# Antibody Fv edits against the CRISPR protein Csm2

The target was the CRISPR system Cms protein Csm2 from Syntrophobacterales: MSKQSVKGPLDEHVETFKKELRRLDELTADRLVEIARVVGEDLKVRDIKLNQIRRFLDGVRKVEADLSRRDADFSRVRDKIVLLQPKLAYAAGRHSELRKFAEILEAAVRSGAEKEENFWKLLRFIEGVIAYHRFYGGKES

The starting Fv, numbered sequentially along each chain, was: VH: EVQLVQSGAEVKKPGESLKISCKASGYSFSDYAIGWVRQMPGKGLEWMGIIDLYLSLIRYSPSFQGQVTISADKSISTAYLQWSSLKASDTAMYYCARGRRFKFDFDYWGQGTLVTVSS VL: DIQMTQSPSSLSASVGDRVTITCQASQDFIGRFNWYQQKPGKAPKLLIYDASNLETGVPSRFSGSGSGTDFTLTISSLQPEDIATYYCQQDDWGLEWTFGQGTKVEIK

Predicted structure:
């Protein structure tokens, strides 16, 4: 109960990154990748395992699969993107060290639900977070 | 139309260096990754590594770490696979491939580059 | 460090037969699971993506199923043009590709 959160590189950037990720279509590739690197490092510093966010990651994969179909219609998939938010809240409820990550990703998910272009940038961002988490020595389980 | 065109077949001796290429066209090269796959004669597919041009990361399969160098030149949309000192056991077919990332994004493979290393 | 183990290594079947190929991952993974077809002398070709989705242009006689660590490719009625080697593959968010050892399919 009285245990303090581990300090990490995300601590000083949460509000700035939320603002930037809320507008994925305005975000440059270089900036998106830099934010992903910082988030991936923070997950490693907090000893987060990718398995702890599995429900969220599985949800992202399902949306990607649906949008990759020839007959895909973004308006019919949008609700599935919005439903990624409860999966983030669930993870953060079980693992308090995920709270800052969940705030960051909630902003990105809201932007990703606005239009198809933003979803693909959300996917790029999540891929980057996973890649840098692994790059910094993060573990799946 | 997406295409990956690889450099031509190579016949080399052990100890020689080699750099083979994979030129991409028909898409935004910097938005994707290029993987390299080895297929020894009569054998299966082996992933060697990947260069992700969007994330600016290179990853190698543990079996190939330190054995080859993967690189790219974004200005000419070309990825490379390079050996500093070939061995006879490097005799194989080498493929480059682009992974799926976007809606209607198909997995695309180069035609292969046959590398023969013999004395 | 995920290993993909296919069964069987090879098979012979008659035209019209149902063919089943299995693939087992050494551990659960976060990523996509795919099947590739490689005809003799040709580059591999994506057949099934995300375990069960047919790639564009793939005949409906091909199907994929499975989740977790156990996956299956089925050809409901084998055709002569299906002579090939089939590979399962794990695609770790586009960052890592791990192939099974392959299953060679021949006609009796």
């Amino acid at each position: 109960m009285s245990k303090q959160s581990v300090k990490g590189p995300l601590d000083e950037h949460v509000e700035t990154f939320k603002k930037e990720l809320r507008r994925l279509d305005e975000l440059t590739a270089d900036r998106l990748v830099e934010i992903a690197r910082v988030v991936g490092e923070d997950l490693k510093v907090r000893d987060i395992k990718l398995n702890q966010i599995r429900r969220f990651l599985d949800g992202v994969r399902k949306v990607e699969a649906d949008l990759s179909r020839r007959d895909a219609d973004f308006s019919r998939v949008r609700d599935k993107i919005v439903l990624l938010q409860p999966k983030l809240a669930y993870a953060a409820g079980r693992h308090s060290e995920l709270r800052k990550f969940a705030e960051i990703l909630e902003a990105a998910v809201r932007s990703g639900a606005e239009k198809e272009e933003n979803f693909w940038k959300l996917l790029r961002f999540i891929e980057g977070v996973i890649a840098y988490h692994r790059f910094y020595g993060g573990k799946e389980s | 139309e997406v295409q990956l065109v690889q450099s031509g077949a190579e016949v080399k001796k052990p100890g020689e260096s080699l750099k083979i290429s994979c030129k991409a066209s028909g898409y935004s090269f910097s938005d994707y990754a290029i993987g390299w796959v080895r297929q020894m004669p009569g054998k299966g597919l082996e992933w060697m590594g990947i260069i992700d041009l969007y994330l600016s990361l290179i990853r190698y399969s543990p079996s190939f770490q330190g054995q080859v160098t993967i690189s790219a030149d974004k200005s000419i949309s070309t990825a490379y696979l390079q050996w500093s000192s070939l061995k006879a056991s490097d005799t194989a077919m080498y493929y480059c491939a682009r992974g799926r990332r976007f809606k209607f994004d198909f997995d695309y493979w180069g035609q292969g580059t046959l590398v023969t290393v013999s004395s | 460090d995920i290993q993909m183990t296919q069964s069987p290594s090879s098979l012979s079947a008659s035209v019209g037969d149902r063919v089943t190929i299995t693939c087992q991952a050494s551990q659960d993974f976060i990523g996509r699971f795919n099947w590739y077809q490689q005809k003799p002398g040709k580059a591999p070709k994506l057949l099934i993506y995300d375990a069960s989705n047919l790639e564009t242009g793939v005949p409906s006689r091909f199907s994929g199923s499975g989740s977790g660590t156990d996956f299956t490719l089925t050809i409901s009625s084998l055709q002569p043009e299906d002579i090939a080697t089939y590979y399962c593959q794990q695609d770790d968010w586009g960052l890592e590709w791990t192939f099974g050892q392959g299953t060679k399919v021949e006609i009796k």

Nothing was measured; all structures and effects on binding were predicted by a model.

## Heavy-chain and light-chain loops

The first candidate was heavy-chain Y54L + light-chain I30D. Predicted call: about the same as the starting design, which remained the reference. Y54 had packed against target A29, L32, V33 and R124, whereas leucine made no lasting contact. I30 had rested on target L50, R54, L57 and E140; aspartate instead formed a salt bridge with target R55. The Fv docked differently, so the tie did not show that the original contacts were dispensable.

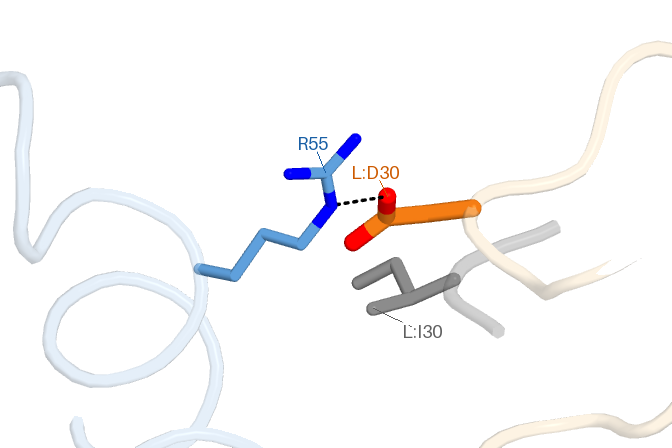
Light-chain I30D near target R55, the old binder overlaid on the new pose, with the old side chain gray, the new one orange and target residues blue. Each close-up shows one of several predicted models, with close polar atoms joined by dashes; a bond that most other predictions lack is treated as absent in the text.

With heavy-chain F104R + light-chain R32Y, the complex was predicted to be more stable, and this became the reference. F104, in CDR-H3, had no steady partner, while arginine paired with target E127. Tyrosine at light-chain 32 gave up a salt bridge to target E64 but kept packing on target R61, without the like-charge repulsion. Heavy-chain K103 took over E64. Either edit could have supplied the gain.

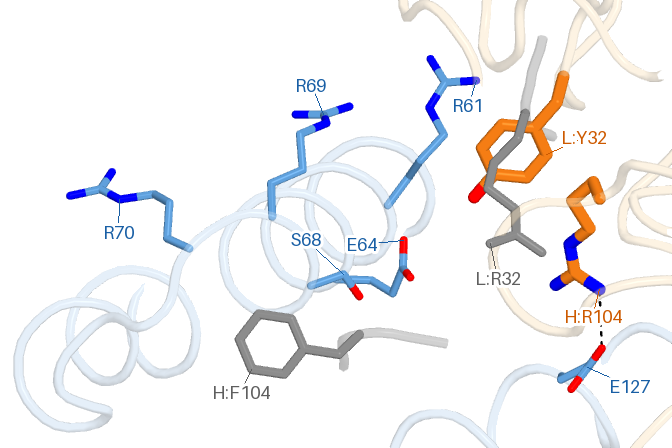
Light-chain R32Y and heavy-chain F104R with target R61, E64 and E127.

In the heavy-chain R59I + light-chain F29S variant, the modelled interaction was roughly preserved, and the reference stood. R59 had hydrogen-bonded to the backbone of target R134 while sitting near its positive charge. Isoleucine lost both, perhaps an even trade. Light-chain 29 only grazed target R54 and E140 with either side chain.

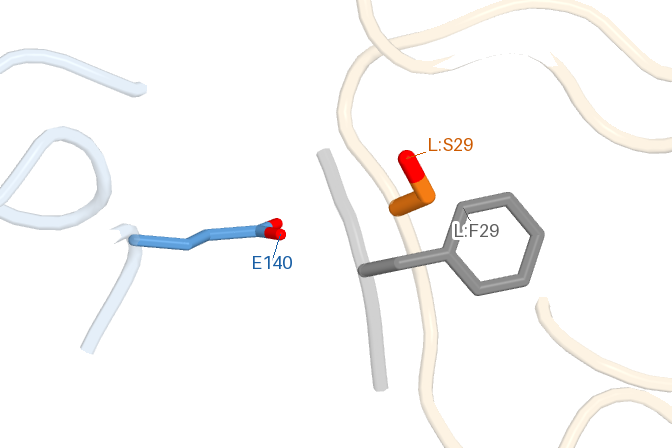
Light-chain F29S beside target E140.

After light-chain D28T + G31D, predicted affinity was lower, and the edits were dropped. Threonine lost the salt bridge from D28 to target R54, although the new D31 bridged to both target R54 and R61. Elsewhere, heavy-chain K103 lost target E64 and light-chain I30 lost target L50. These losses may have outweighed the new charge pairs.

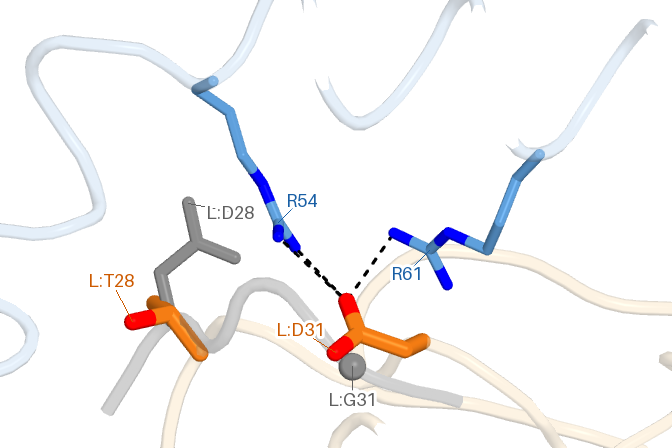
Light-chain G31D and D28T with target R54 and R61.

## CDR-H2 and the CDR3 loops

Next came heavy-chain L57D + light-chain N53G. Predicted call: far worse, and not kept. L57, in CDR-H2, had lain against target A131, Y132 and F135, while N53 had no steady contact. The candidate could not be docked with confidence. Placing a charge on that hydrophobic patch was the likelier cause, though it was not tested alone.

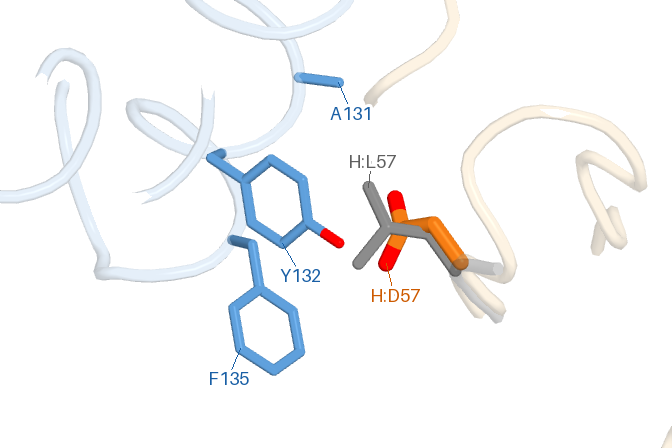
Heavy-chain L57D overlaid on the earlier pose, with target A131, Y132 and F135.

With heavy-chain Y54N + light-chain L95A, the complex was expected to be much less stable, so the reference stayed. Y54 had covered target A29, V33 and R124, and L95 had packed on target A131 and R134. No reliable arrangement emerged. Both replacements were smaller, and probably left too little nonpolar surface to bury.

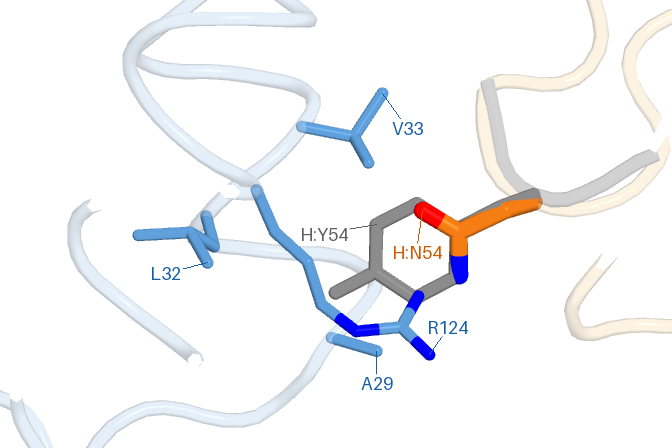
Heavy-chain Y54N with target A29, L32, V33 and R124.

In the heavy-chain R101Q + light-chain W93Y variant, the predicted interaction was about as strong, and neither edit was adopted. Glutamine still touched target E127, losing the salt bridge to it but also the repulsion from target R124. W93 had reached target L57, I126 and I130; tyrosine retained only I130. Heavy-chain F102 also slipped off target W120. The contacts did not explain why the lost packing cost so little.

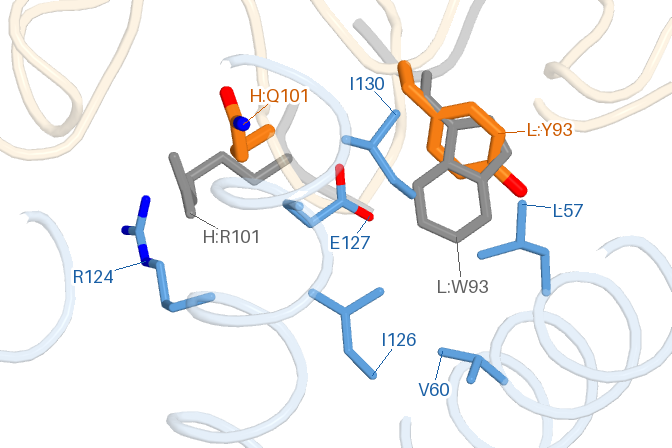
Light-chain W93Y and heavy-chain R101Q with target L57, R124, I126, E127 and I130.

After heavy-chain Y54H + F102W, computed affinity was far lower, and the candidate was discarded. Y54 had sat on target A29, V33 and R124, and F102 among target E64, W120, L123 and R124. The new complex was too uncertain to read. Histidine may have been too polar for its patch, or tryptophan too bulky for its space.

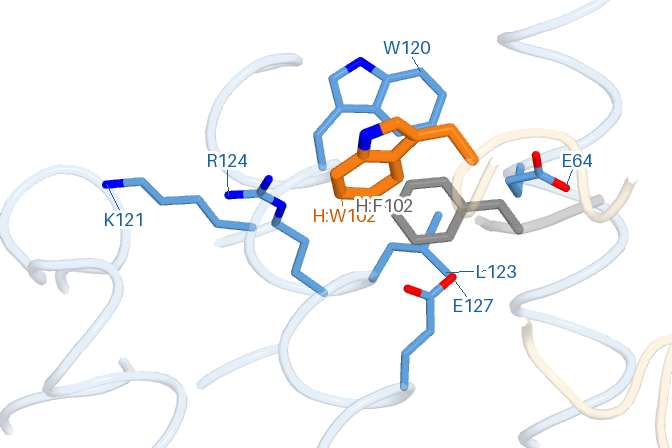
Heavy-chain F102W with target E64, W120, L123 and R124.

The following candidate carried light-chain D28H + L95E. Predicted call: far worse, leaving the reference unchanged. Histidine merely brushed target R54, where D28 had made a salt bridge. Glutamate at 95 lost the leucine's packing on target A131 and lay against target R134 without forming a salt bridge. Light-chain Y32 gained a hydrogen bond to target E64, but heavy-chain K103 lost its bridge there. A nearby opposite charge apparently did not guarantee a useful pair.

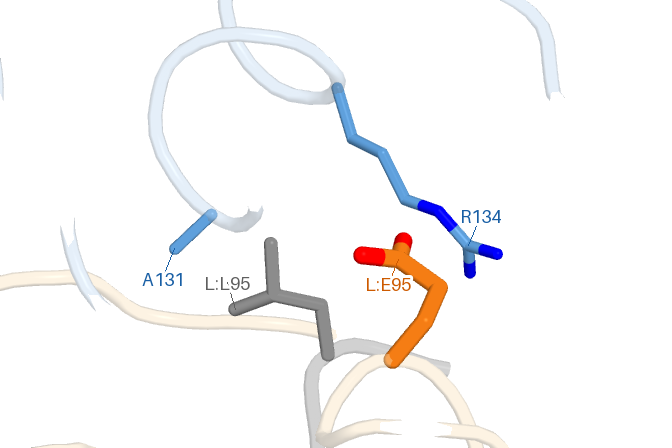
Light-chain L95E with target A131 and R134.

## CDR-H3 and its neighbors

With heavy-chain F102Y + light-chain Y49R, the complex was predicted to be much more stable, and this became the reference. Tyrosine at 102 kept only target R124 from the phenylalanine's partners. Framework position 49, previously without steady contact, now skimmed target A65, S68 and R69.

The surrounding contacts shifted. Heavy-chain K103 moved from target E64 to W120, and heavy-chain R104 left target E127. Light-chain D50 met target R61, and light-chain T56 hydrogen-bonded to target R70. The edited residues' own contacts did not explain so large a gain, which may have come from this rearrangement.

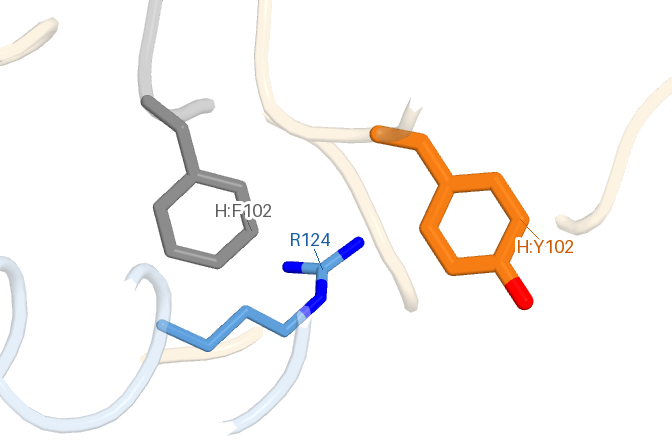
Heavy-chain F102Y beside target R124, the old binder overlaid on the new pose.

In the heavy-chain R104N + light-chain F29D variant, the modelled interaction was greatly weakened, and the edits were set aside. R104 had by then been bridging to target E116 and hydrogen-bonding to the backbone of target A72; asparagine only grazed target P86. Light-chain 29 exchanged a backbone hydrogen bond with target R54 for a salt bridge to target R55. The Fv docked differently, possibly because it had lost a long, charged anchor.

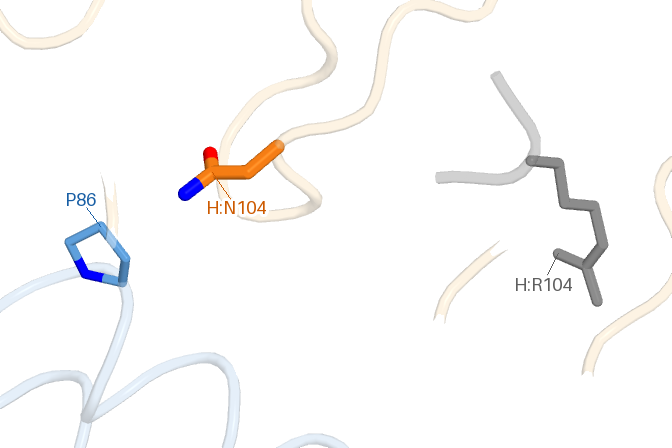
Heavy-chain R104N near target P86, the old binder overlaid on the new pose.

After heavy-chain Y54F + R59K + R100K, predicted affinity was higher, and all three edits entered the reference. Phenylalanine kept the tyrosine's contacts and added target L32, consistent with a mostly nonpolar site. K59 made no steady contact, ending the close approach of R59 to target R134. Position 100 switched its salt bridge from target E64 to E127, while heavy-chain Y102 gained a hydrogen bond to E127 and packing on target L123. No edit could be credited alone.

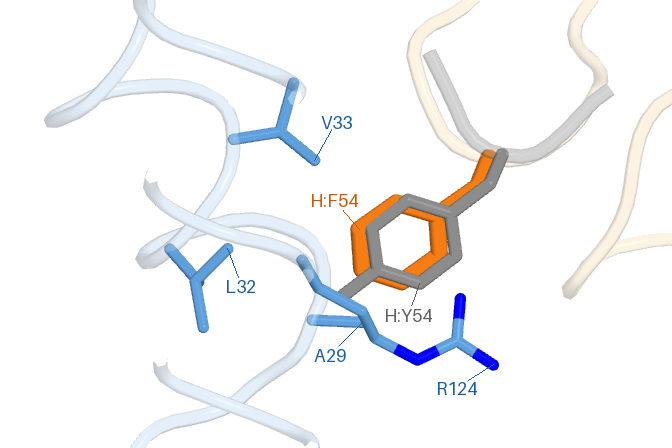
Heavy-chain Y54F with target A29, L32, V33 and R124.

## Around target R61 and R124

Light-chain Y32T + D50E followed. Predicted call: far worse, and not carried forward. Threonine still touched target R61, though with a smaller side chain. D50 had formed a salt bridge with R61, but the longer glutamate lay on target A65, near the like charge of target E64. Heavy-chain K100 also lost target E127. Keeping the charge while changing its reach may have turned attraction into repulsion.

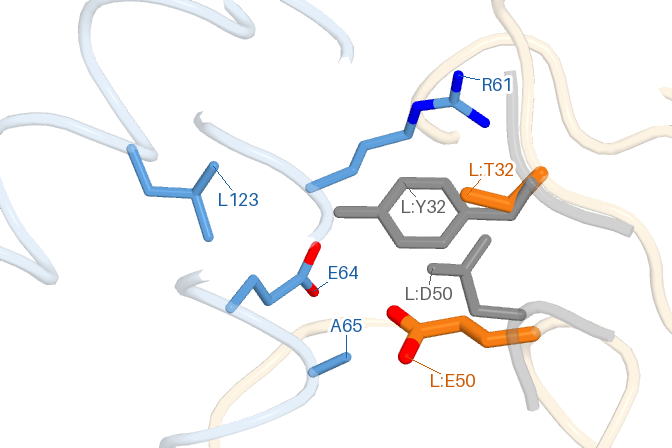
Light-chain D50E and Y32T with target R61, E64 and A65.

With heavy-chain D31E + light-chain F29Y + Y32R, the complex was expected to be about as stable, and the reference was retained. Heavy-chain 31 still hydrogen-bonded to target R124 through its backbone, while light-chain 29 lost its backbone bond to target R54. Arginine at light-chain 32 restored both the bridge to target E64 and the repulsion from target R61. The tie suggested that tyrosine was not essential there.

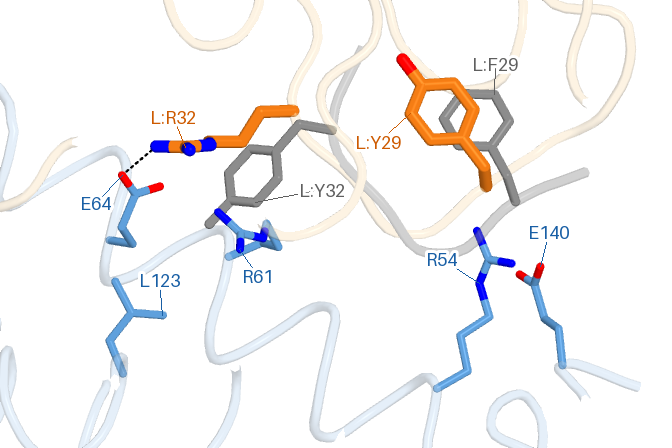
Light-chain Y32R and F29Y with target R54, R61, E64 and E140.

In the heavy-chain F54W + L57N + light-chain D28L variant, the predicted interaction was much weaker, and the edits were not kept. F54 had packed on target A29, L32, V33 and R124, L57 had covered target A131, Y132 and F135, and D28 had paired with target R54. No trustworthy docking resulted. Extra bulk, polarity on a hydrophobic patch or the lost charge could each have contributed.

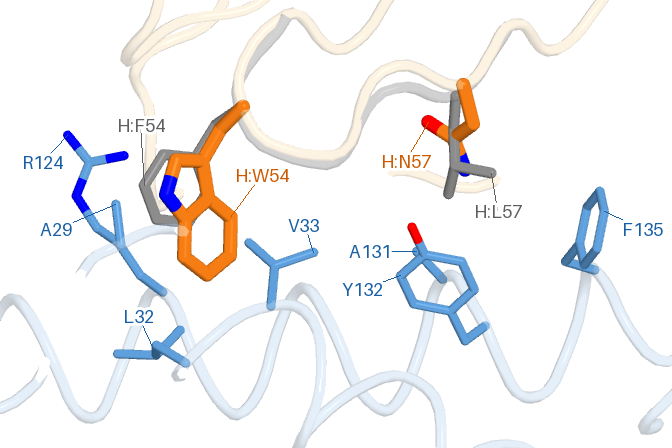
Heavy-chain F54W and L57N overlaid on the earlier pose, with target A29, V33, Y132 and F135.

## What the predictions favored

The best design carried heavy-chain Y54F + R59K + R100K + F102Y + F104R and light-chain R32Y + Y49R. It was predicted to bind far better than the start, with a confidently modelled interface.

Its sequence was: VH: EVQLVQSGAEVKKPGESLKISCKASGYSFSDYAIGWVRQMPGKGLEWMGIIDLFLSLIKYSPSFQGQVTISADKSISTAYLQWSSLKASDTAMYYCARGKRYKRDFDYWGQGTLVTVSS VL: DIQMTQSPSSLSASVGDRVTITCQASQDFIGYFNWYQQKPGKAPKLLIRDASNLETGVPSRFSGSGSGTDFTLTISSLQPEDIATYYCQQDDWGLEWTFGQGTKVEIK

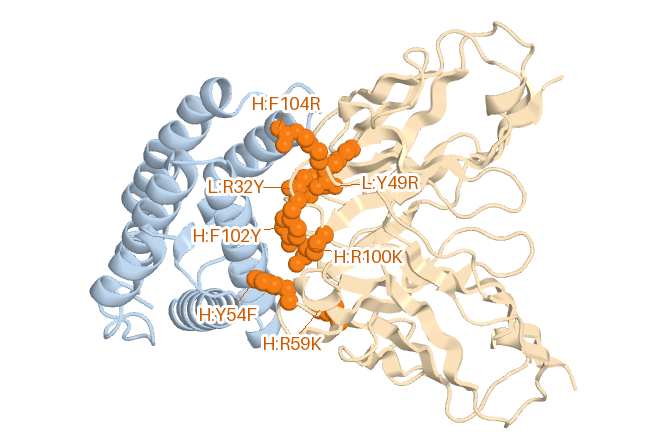
The final complex, with the target pale blue, the binder pale orange and side chains that differ from the start as orange spheres.

The predictions favored a hydrophobic core. Heavy-chain F54, L55 and L57 covered the target surface from A29 and V33 to Y132 and F135. Light-chain L95 sat on target A131, and light-chain W93 on target L57, V60 and I130, where tyrosine appeared tolerable. Heavy-chain Y102 combined aromatic packing on target W120, L123 and R124 with a hydrogen bond to target E127.

Around that core, they favored matched charges of suitable reach. Heavy-chain K100 and R104 and light-chain R49 met target E127, E116 and E64, respectively. Light-chain aspartates 28, 50 and 92 met target R54, R61 and R134.

Edits never came singly, so the warnings remained inferences. The predictions argued against polar residues at heavy-chain 54 and 57, tryptophan at heavy-chain 54 or 102, and a small or acidic residue at light-chain 95. They also disfavored removing the charge at light-chain 28 or heavy-chain 104, and lengthening light-chain D50.